# Mutating a helical minibinder against a KH domain protein

The binder covered a helical face of a KH domain-containing protein from Verrucomicrobiota, where aromatic and aliphatic side chains lay among small polar residues and a few charges.

Target: MDAPEALREFLTYVVANLIDHPQQASIAIGHNANGVLVFRVQLAPEDVKHVLGKNGMTASSIRSLLSAAAEKHGVRVNLKIGAVREAAEGDDEGLEAEPIRDSEKASADC

Starting binder, 73 residues: SEEREAIVKFLEKFAEIYDKGELSEEGIKELEKLAEEVRKAMRKSGRYEAGKPFMEVAEYAIEKLRRKLEELQ

In silico complex, binder last:
């Protein structure tokens, strides 16, 4: 399994276990111009606090763990966590992130 | 759920060590214990294959902390 997929599966497992609305969640992966892997996690608004955790401690750990794993694979990463926008119900308002296909599930069958 | 609780406990302890700079043998042993509790929970839920990338990252991160502790001694 290559590094982006291993890191995405790590994030998928953790995020899926912290949120109540996995059907509204997505993880996008790409590279910026500097070759940094960018992970964009979008969540239902009510799930953002669950991923951030008390005083942001949970998100801090996720970032640190992701960075450690990236170092092991020799890549650089950036993690962005945000809510699905309420004003854009049913529409993407020109966001550049690519949709996540099936990364939020715990089951391999989907 | 039991799995979520185990993951949250691990993540909070990990952040506590990073944020407060309390790197100690006891802290690392507690992290190892919490990681094992996550592993047990994922086996009970039937998701241990999906959770293997998490366990690998967690184990690597703990190893890095242990190496850092040894460098301070």
């Amino acid at each position: 399994m290559d590094a982006p997929e291993a890191l995405r599966e790590f994030l998928t497992y953790v995020v899926a276990n912290l949120i109540d609305h996995p059907q509204q969640a997505s993880i996008a992966i790409g590279h910026n111009a500097n070759g940094v892997l960018v992970f964009r996690v979008q969540l239902a608004p009510e799930d953002v606090k669950h991923v951030l955790g008390k005083n942001g401690m949970t998100a801090s750990s996720i970032r640190s763990l992701l960075s450690a794993a990236a170092e092991k694979h020799g890549v650089r990463v950036n993690l962005k966590i945000g809510a699905v926008r309420e004003a854009a119900e049913g529409d993407d308002e020109g966001l550049e992130a690519e949709p996540i296909r099936d990364s939020e599930k715990a089951s391999a069958d989907c | 759920s039991e799995e979520r609780e185990a993951i949250v406990k691990f993540l909070e302890k990990f952040a506590e060590i990073y944020d407060k700079g309390e790197l100690s043998e006891e802290g690392i042993k507690e992290l190892e214990k919490l990681a094992e509790e996550v592993r047990k929970a994922m086996r009970k839920s039937g998701r241990y294959e999906a959770g293997k990338p998490f366990m690998e990252v967690a184990e690597y991160a703990i190893e890095k902390l242990r190496r850092k502790l040894e460098e301070l001694q």

Helices 1 and 3 of the binder supplied most contacts. Nothing was measured: all structures and outcomes were computed predictions. Each step mutated the incumbent, the best design so far, and was compared with it.

## Step 1

According to the prediction, R to A at position 4, V to I at 8 and Y to M at 60 made the binder worse at holding the target. Binder I8 reached target L18, but A4 gave up arginine's backbone hydrogen bonds and its salt bridge to target D20. M60 lost the tyrosine's packing on target A68 and K72.

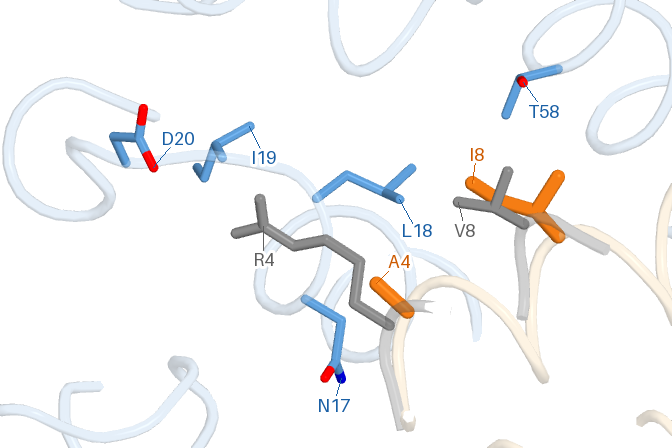
R to A at 4 and V to I at 8 near target N17, L18 and D20, with old side chains gray, new ones orange and target residues blue. Throughout, dashed lines are the polar contacts of just the one model drawn; the description keeps to bonds found in a majority of the models.

## Step 2

Predicted affinity class for F to Y at position 10 and L to Q at 11: compromised. Binder Y10 still lay against target L65, but Q11 lost leucine's packing on target T58 and S61. A polar amide probably suited this largely nonpolar groove poorly.

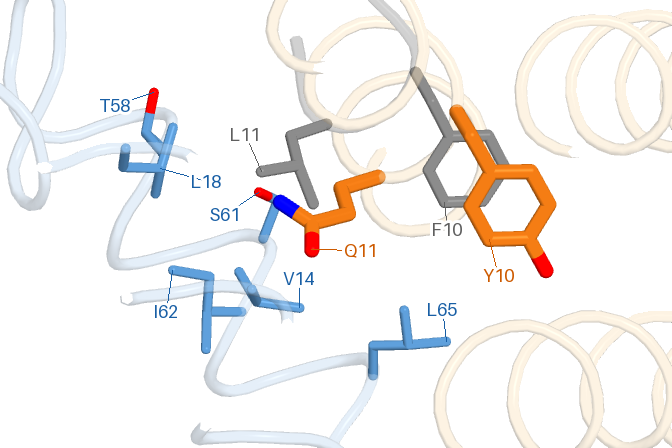
L to Q at 11 and F to Y at 10 beside target T58, S61 and L65.

## Step 3

Change: I to S at position 7, F to E at 54 and Y to M at 60. Predicted verdict: strongly destabilizing for binding. The model could not place the binder reliably, so the new contacts were unknown. Binder F54 had covered target F10, Y13 and V14, a hydrophobic patch unlikely to welcome a charge.

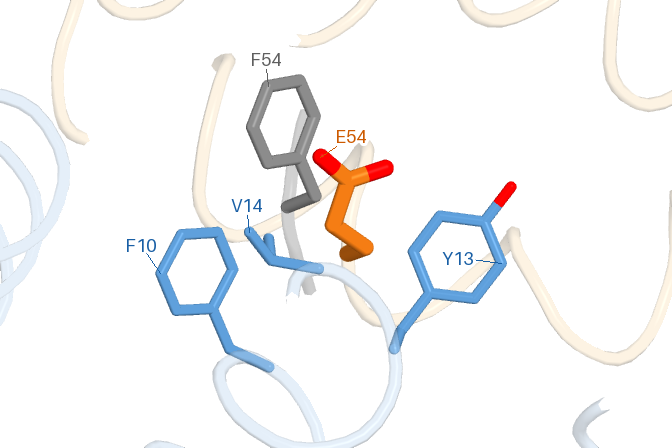
F to E at 54 with target F10, Y13 and V14.

## Step 4

With A to L at position 15, P to L at 53 and Y to V at 60, the binder was predicted to hold the target far less well. Both leucines touched more of the target, yet binder E3 and I7 came away from target Y13. The added bulk may have shifted helix 1.

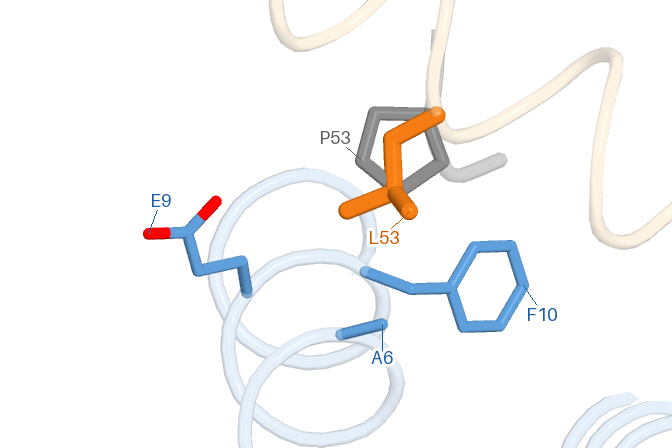
P to L at 53 beside target A6, E9 and F10.

## Step 5

Predicted affinity class for I to N at position 7, V to I at 8 and M to I at 42: compromised. On helix 2, binder I42 kept methionine's contact with target Y13. Binder N7 hydrogen-bonded to that tyrosine but no longer packed on target N17, perhaps a poor trade for a nonpolar side chain.

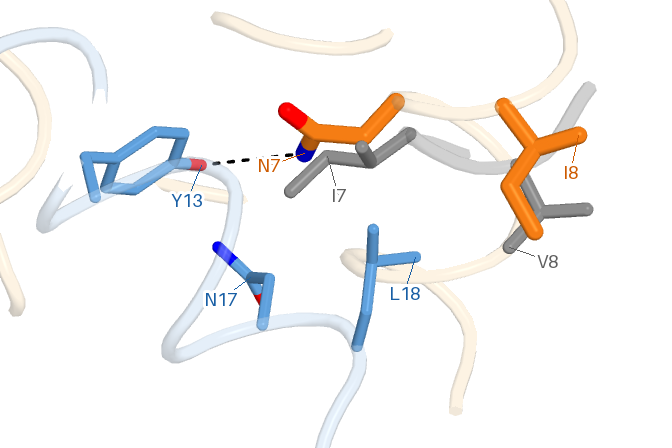
I to N at 7 and V to I at 8 near target Y13, N17 and L18.

## Step 6

Change: K to V at position 64 and E to A at 71. Predicted verdict: stabilizing for binding. This became the incumbent. Binder V64 surrendered a salt bridge to target E71, and binder position 71 had no lasting contact before or after. Those local changes did not explain the gain, though binder I7, L11 and F14 newly packed on target V14, L65 and A68, respectively.

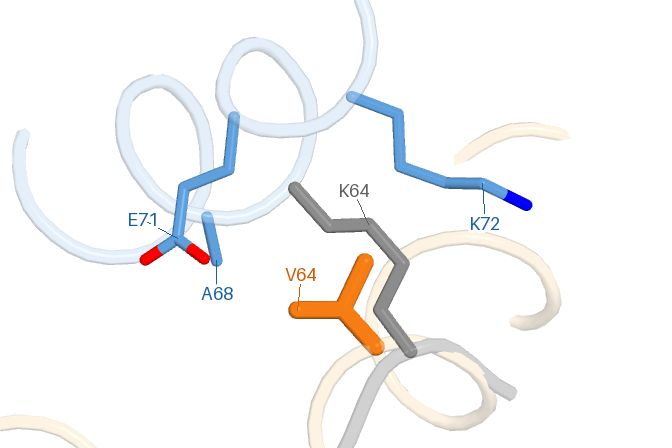
K to V at 64 near target A68, E71 and K72, with the old binder overlaid on the new pose.

## Step 7

According to the prediction, V to N at position 8 and G to V at 51 made the binder much worse at holding the target. Binder N8, like valine, only grazed target L18 and T58. V51 pressed on target Y13, while binder E3 lost its hydrogen bond to that ring, possibly through crowding.

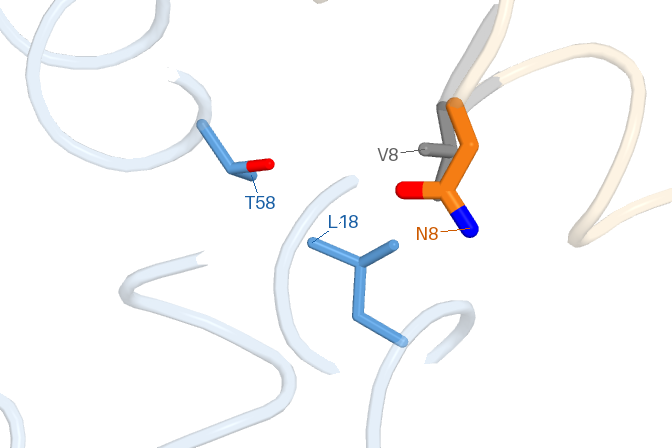
V to N at 8 near target L18 and T58, with the old binder overlaid.

## Step 8

Predicted affinity class for V to L at position 8, E to F at 12 and D to E at 19: improved. All were carried forward. Binder L8 reached target L18, and F12 covered target M57, T58 and S61, which glutamate had only brushed. E19 kept the hydrogen bond to target S64 and added packing. Together they plausibly buried more surface along helix 1.

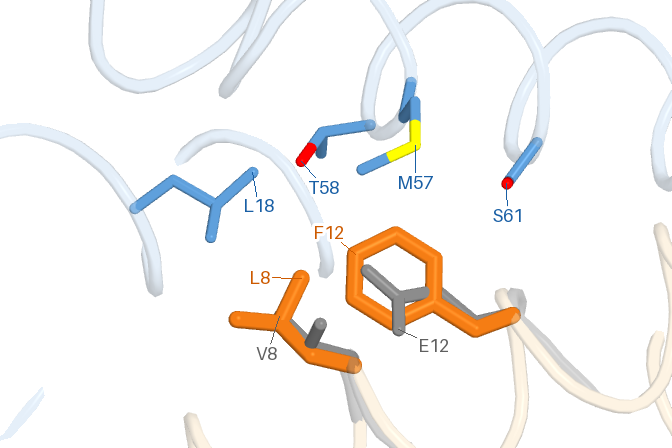
E to F at 12 and V to L at 8 by target L18, M57, T58 and S61, with the old binder overlaid.

## Step 9

Change: I to N at position 7, L to R at 8 and A to S at 50. Predicted verdict: strongly destabilizing for binding. Binder N7 receded from target Y13, V14 and N17, and R8 left target L18. A new contact between binder S50 and target S103 apparently could not offset the lost hydrophobic packing.

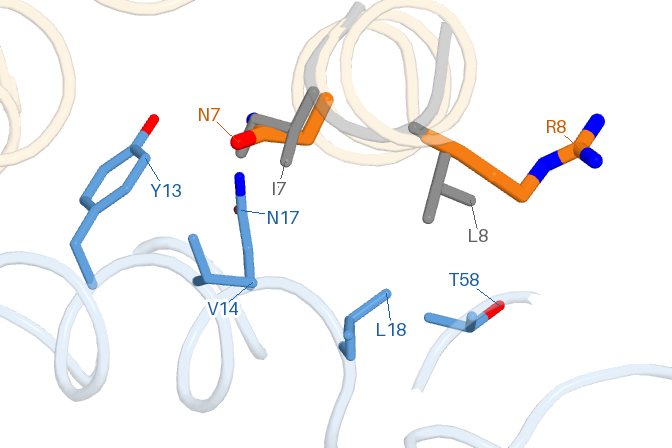
I to N at 7 and L to R at 8 near target Y13, V14, N17 and L18.

## Step 10

With M to I at position 42, Y to D at 60 and A to G at 61, the binder was predicted to hold the target better, and it became the incumbent. Binder D60 added a salt bridge to target K72 and a hydrogen bond to target H73, a good chemical match for a carboxylate. I42 stayed on target Y13, while G61 eased off target L65. No mutation could be credited alone.

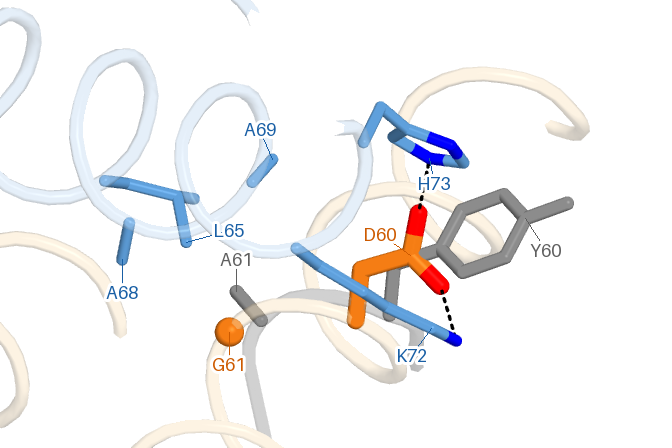
Y to D at 60 and A to G at 61 near target L65, K72 and H73.

## Step 11

Predicted affinity class for L to F at position 11, A to L at 58 and D to Q at 60: compromised. Binder F11 extended to target F10 and V14, and L58 met target L65, but binder I7 and L8 lost packing, suggesting an overfilled groove. Neutral Q60 kept the bond to target H73 without the salt bridge.

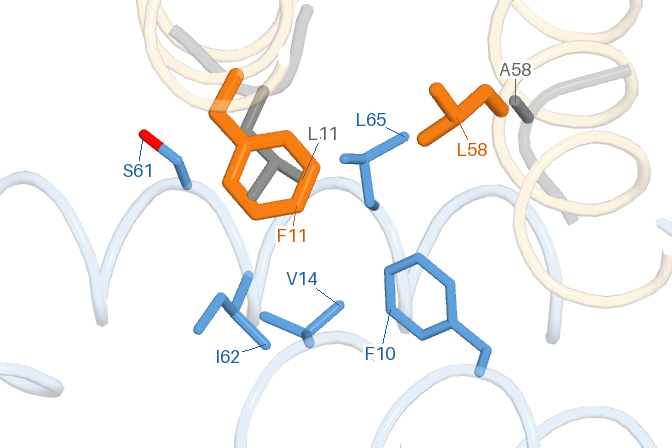
L to F at 11 and A to L at 58 by target F10, V14 and L65.

## Step 12

Change: D to A at position 60 and G to P at 61. Predicted verdict: strongly destabilizing for binding. Binder A60 lost the polar links to target K72 and H73. P61 contacted target L65, A68 and A69, but proline may have distorted helix 3, where binder F54, V57 and V64 all lost contacts.

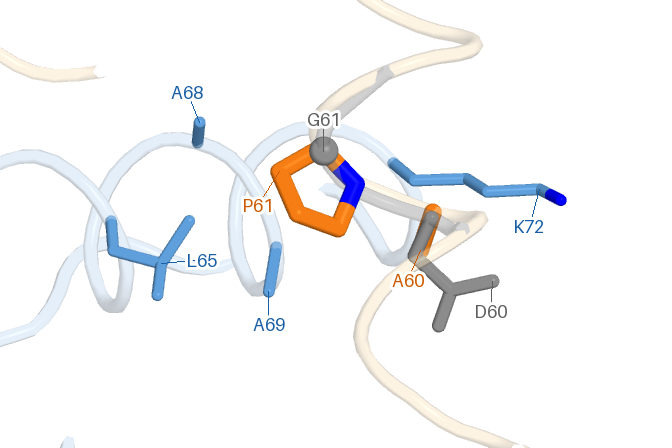
D to A at 60 and G to P at 61 near target L65, A68, A69 and K72, with the old binder overlaid.

## Step 13

According to the prediction, L to M at position 8, G to M at 51 and D to Q at 60 weakened the binder's hold. Binder M8 moved from target L18 to T58, and M51 found no stable partner. Q60 lacked the salt bridge to target K72, which now sat near the like-charged binder R67.

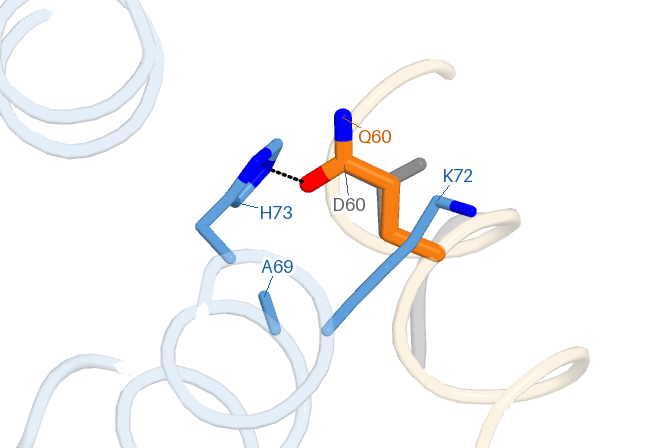
D to Q at 60 beside target A69, K72 and H73, with the old binder overlaid.

## Step 14

Predicted affinity class for R to N at position 4, I to M at 7 and F to W at 54: severely compromised. Binder M7 touched more of the target, but N4 lost target L18 and W54 lost target V14. The larger ring may have fitted its patch less closely.

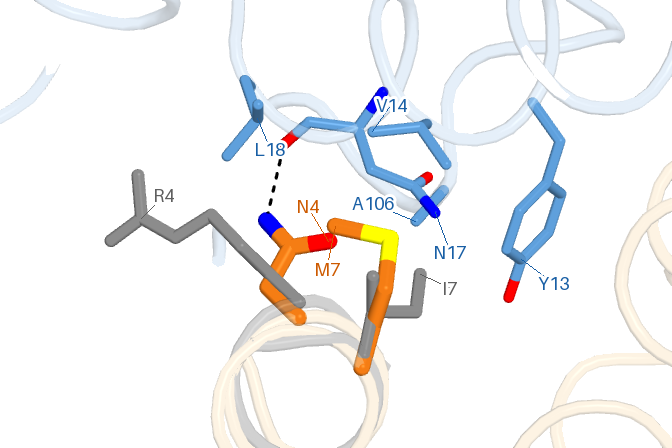
I to M at 7 and R to N at 4 near target Y13, V14, N17 and L18, with the old binder overlaid.

## Step 15

Change: E to R at position 3, D to R at 60 and V to R at 64. Predicted verdict: roughly neutral for binding. The incumbent stayed. Binder R3 switched its hydrogen bond from target Y13 to N17. R60 lost target K72 and H73, while R64 formed a salt bridge to target E71, perhaps compensating.

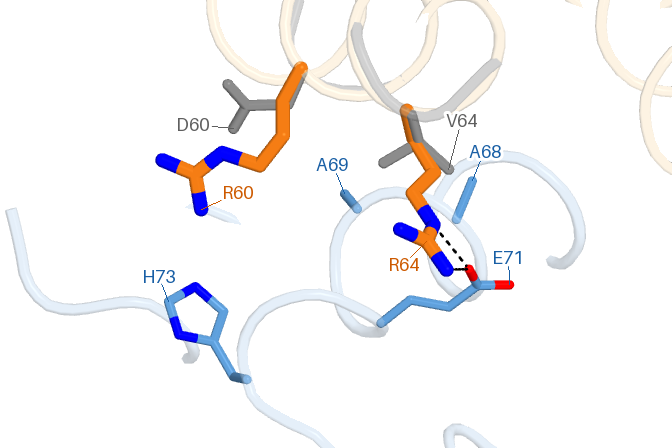
D to R at 60 and V to R at 64 near target A69, E71 and H73, with the old binder overlaid.

## Step 16

With R to N at position 4, F to T at 14 and E to Y at 19, the predicted hold on the target was far worse. Binder N4 traded packing on target L18 for a backbone hydrogen bond to target N17. The small T14 no longer reached target S64 or A68, and Y19 lost the hydrogen bond to target S64.

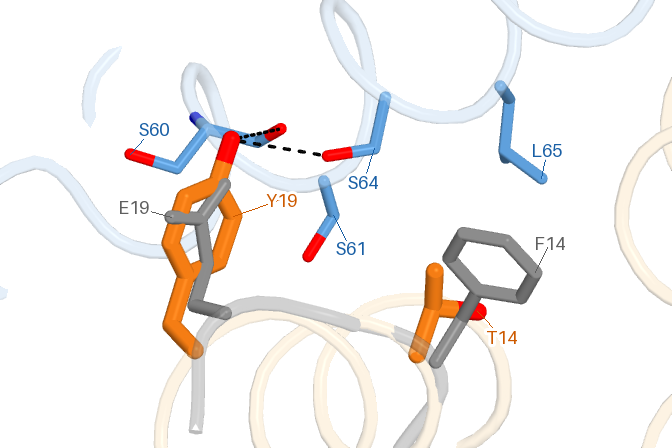
F to T at 14 and E to Y at 19 near target S61, S64 and L65, with the old binder overlaid.

## Step 17

Predicted affinity class for F to M at position 10, F to L at 14 and D to Y at 60: compromised. Binder M10 only skimmed target L65, and L14 lost target S64 and A68, suggesting that the rings had covered this surface better. Y60 packed on target K72 without aspartate's polar bonds.

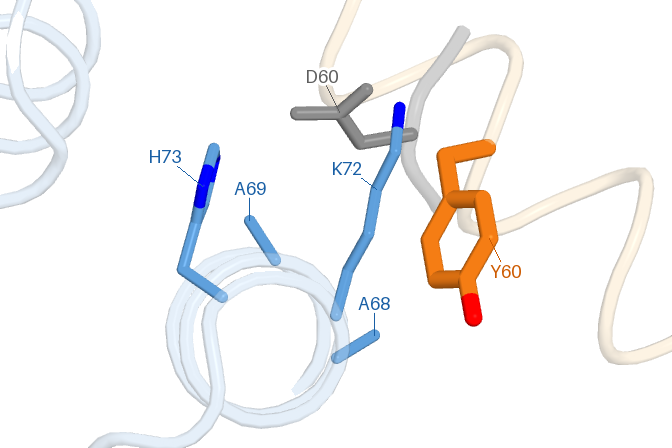
D to Y at 60 beside target A68, K72 and H73.

## The final design

The best design came from step 10 and carried the mutations of steps 6, 8 and 10. It was predicted to bind far better than the start, with a confidently modelled interface.

Final binder: SEEREAILKFLFKFAEIYEKGELSEEGIKELEKLAEEVRKAIRKSGRYEAGKPFMEVAEDGIEVLRRKLEALQ

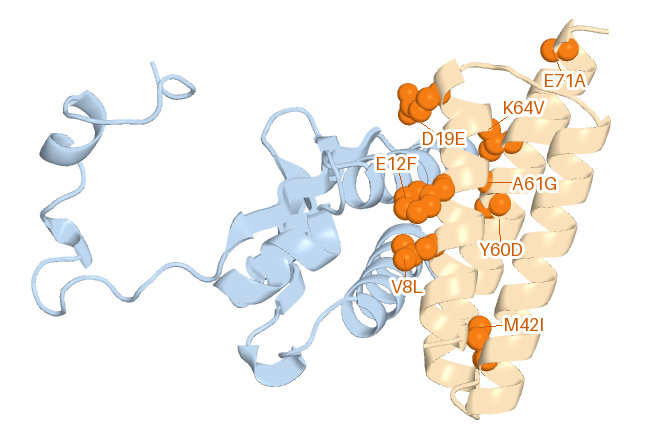
The final complex, with the target pale blue, the binder pale orange and side chains differing from the start as orange spheres.

## What this target wants

The predictions favored a hydrophobic core, though mutations always came in groups, so individual preferences remained inferences. Binder I7, L8 and L11 supplied aliphatic packing from target Y13 and L18 across to L65. Phenylalanines suited binder positions 10 and 14 over target L65, 12 over target M57 and T58, and 54 over target F10, Y13 and V14.

At the rim, the favored design placed binder R4 against target L18, E19 by target S64 and D60 by target K72 and H73. Charges there looked negotiable, since a variant with arginines at 3, 60 and 64 fared about equally.

The predictions disfavored designs with polar side chains at binder positions 7, 8, 11 or 54, smaller ones at 4 or 14, extra bulk at 11, 15, 51 or 54, or proline at 61. Added contacts at a mutated position often came with lost packing elsewhere.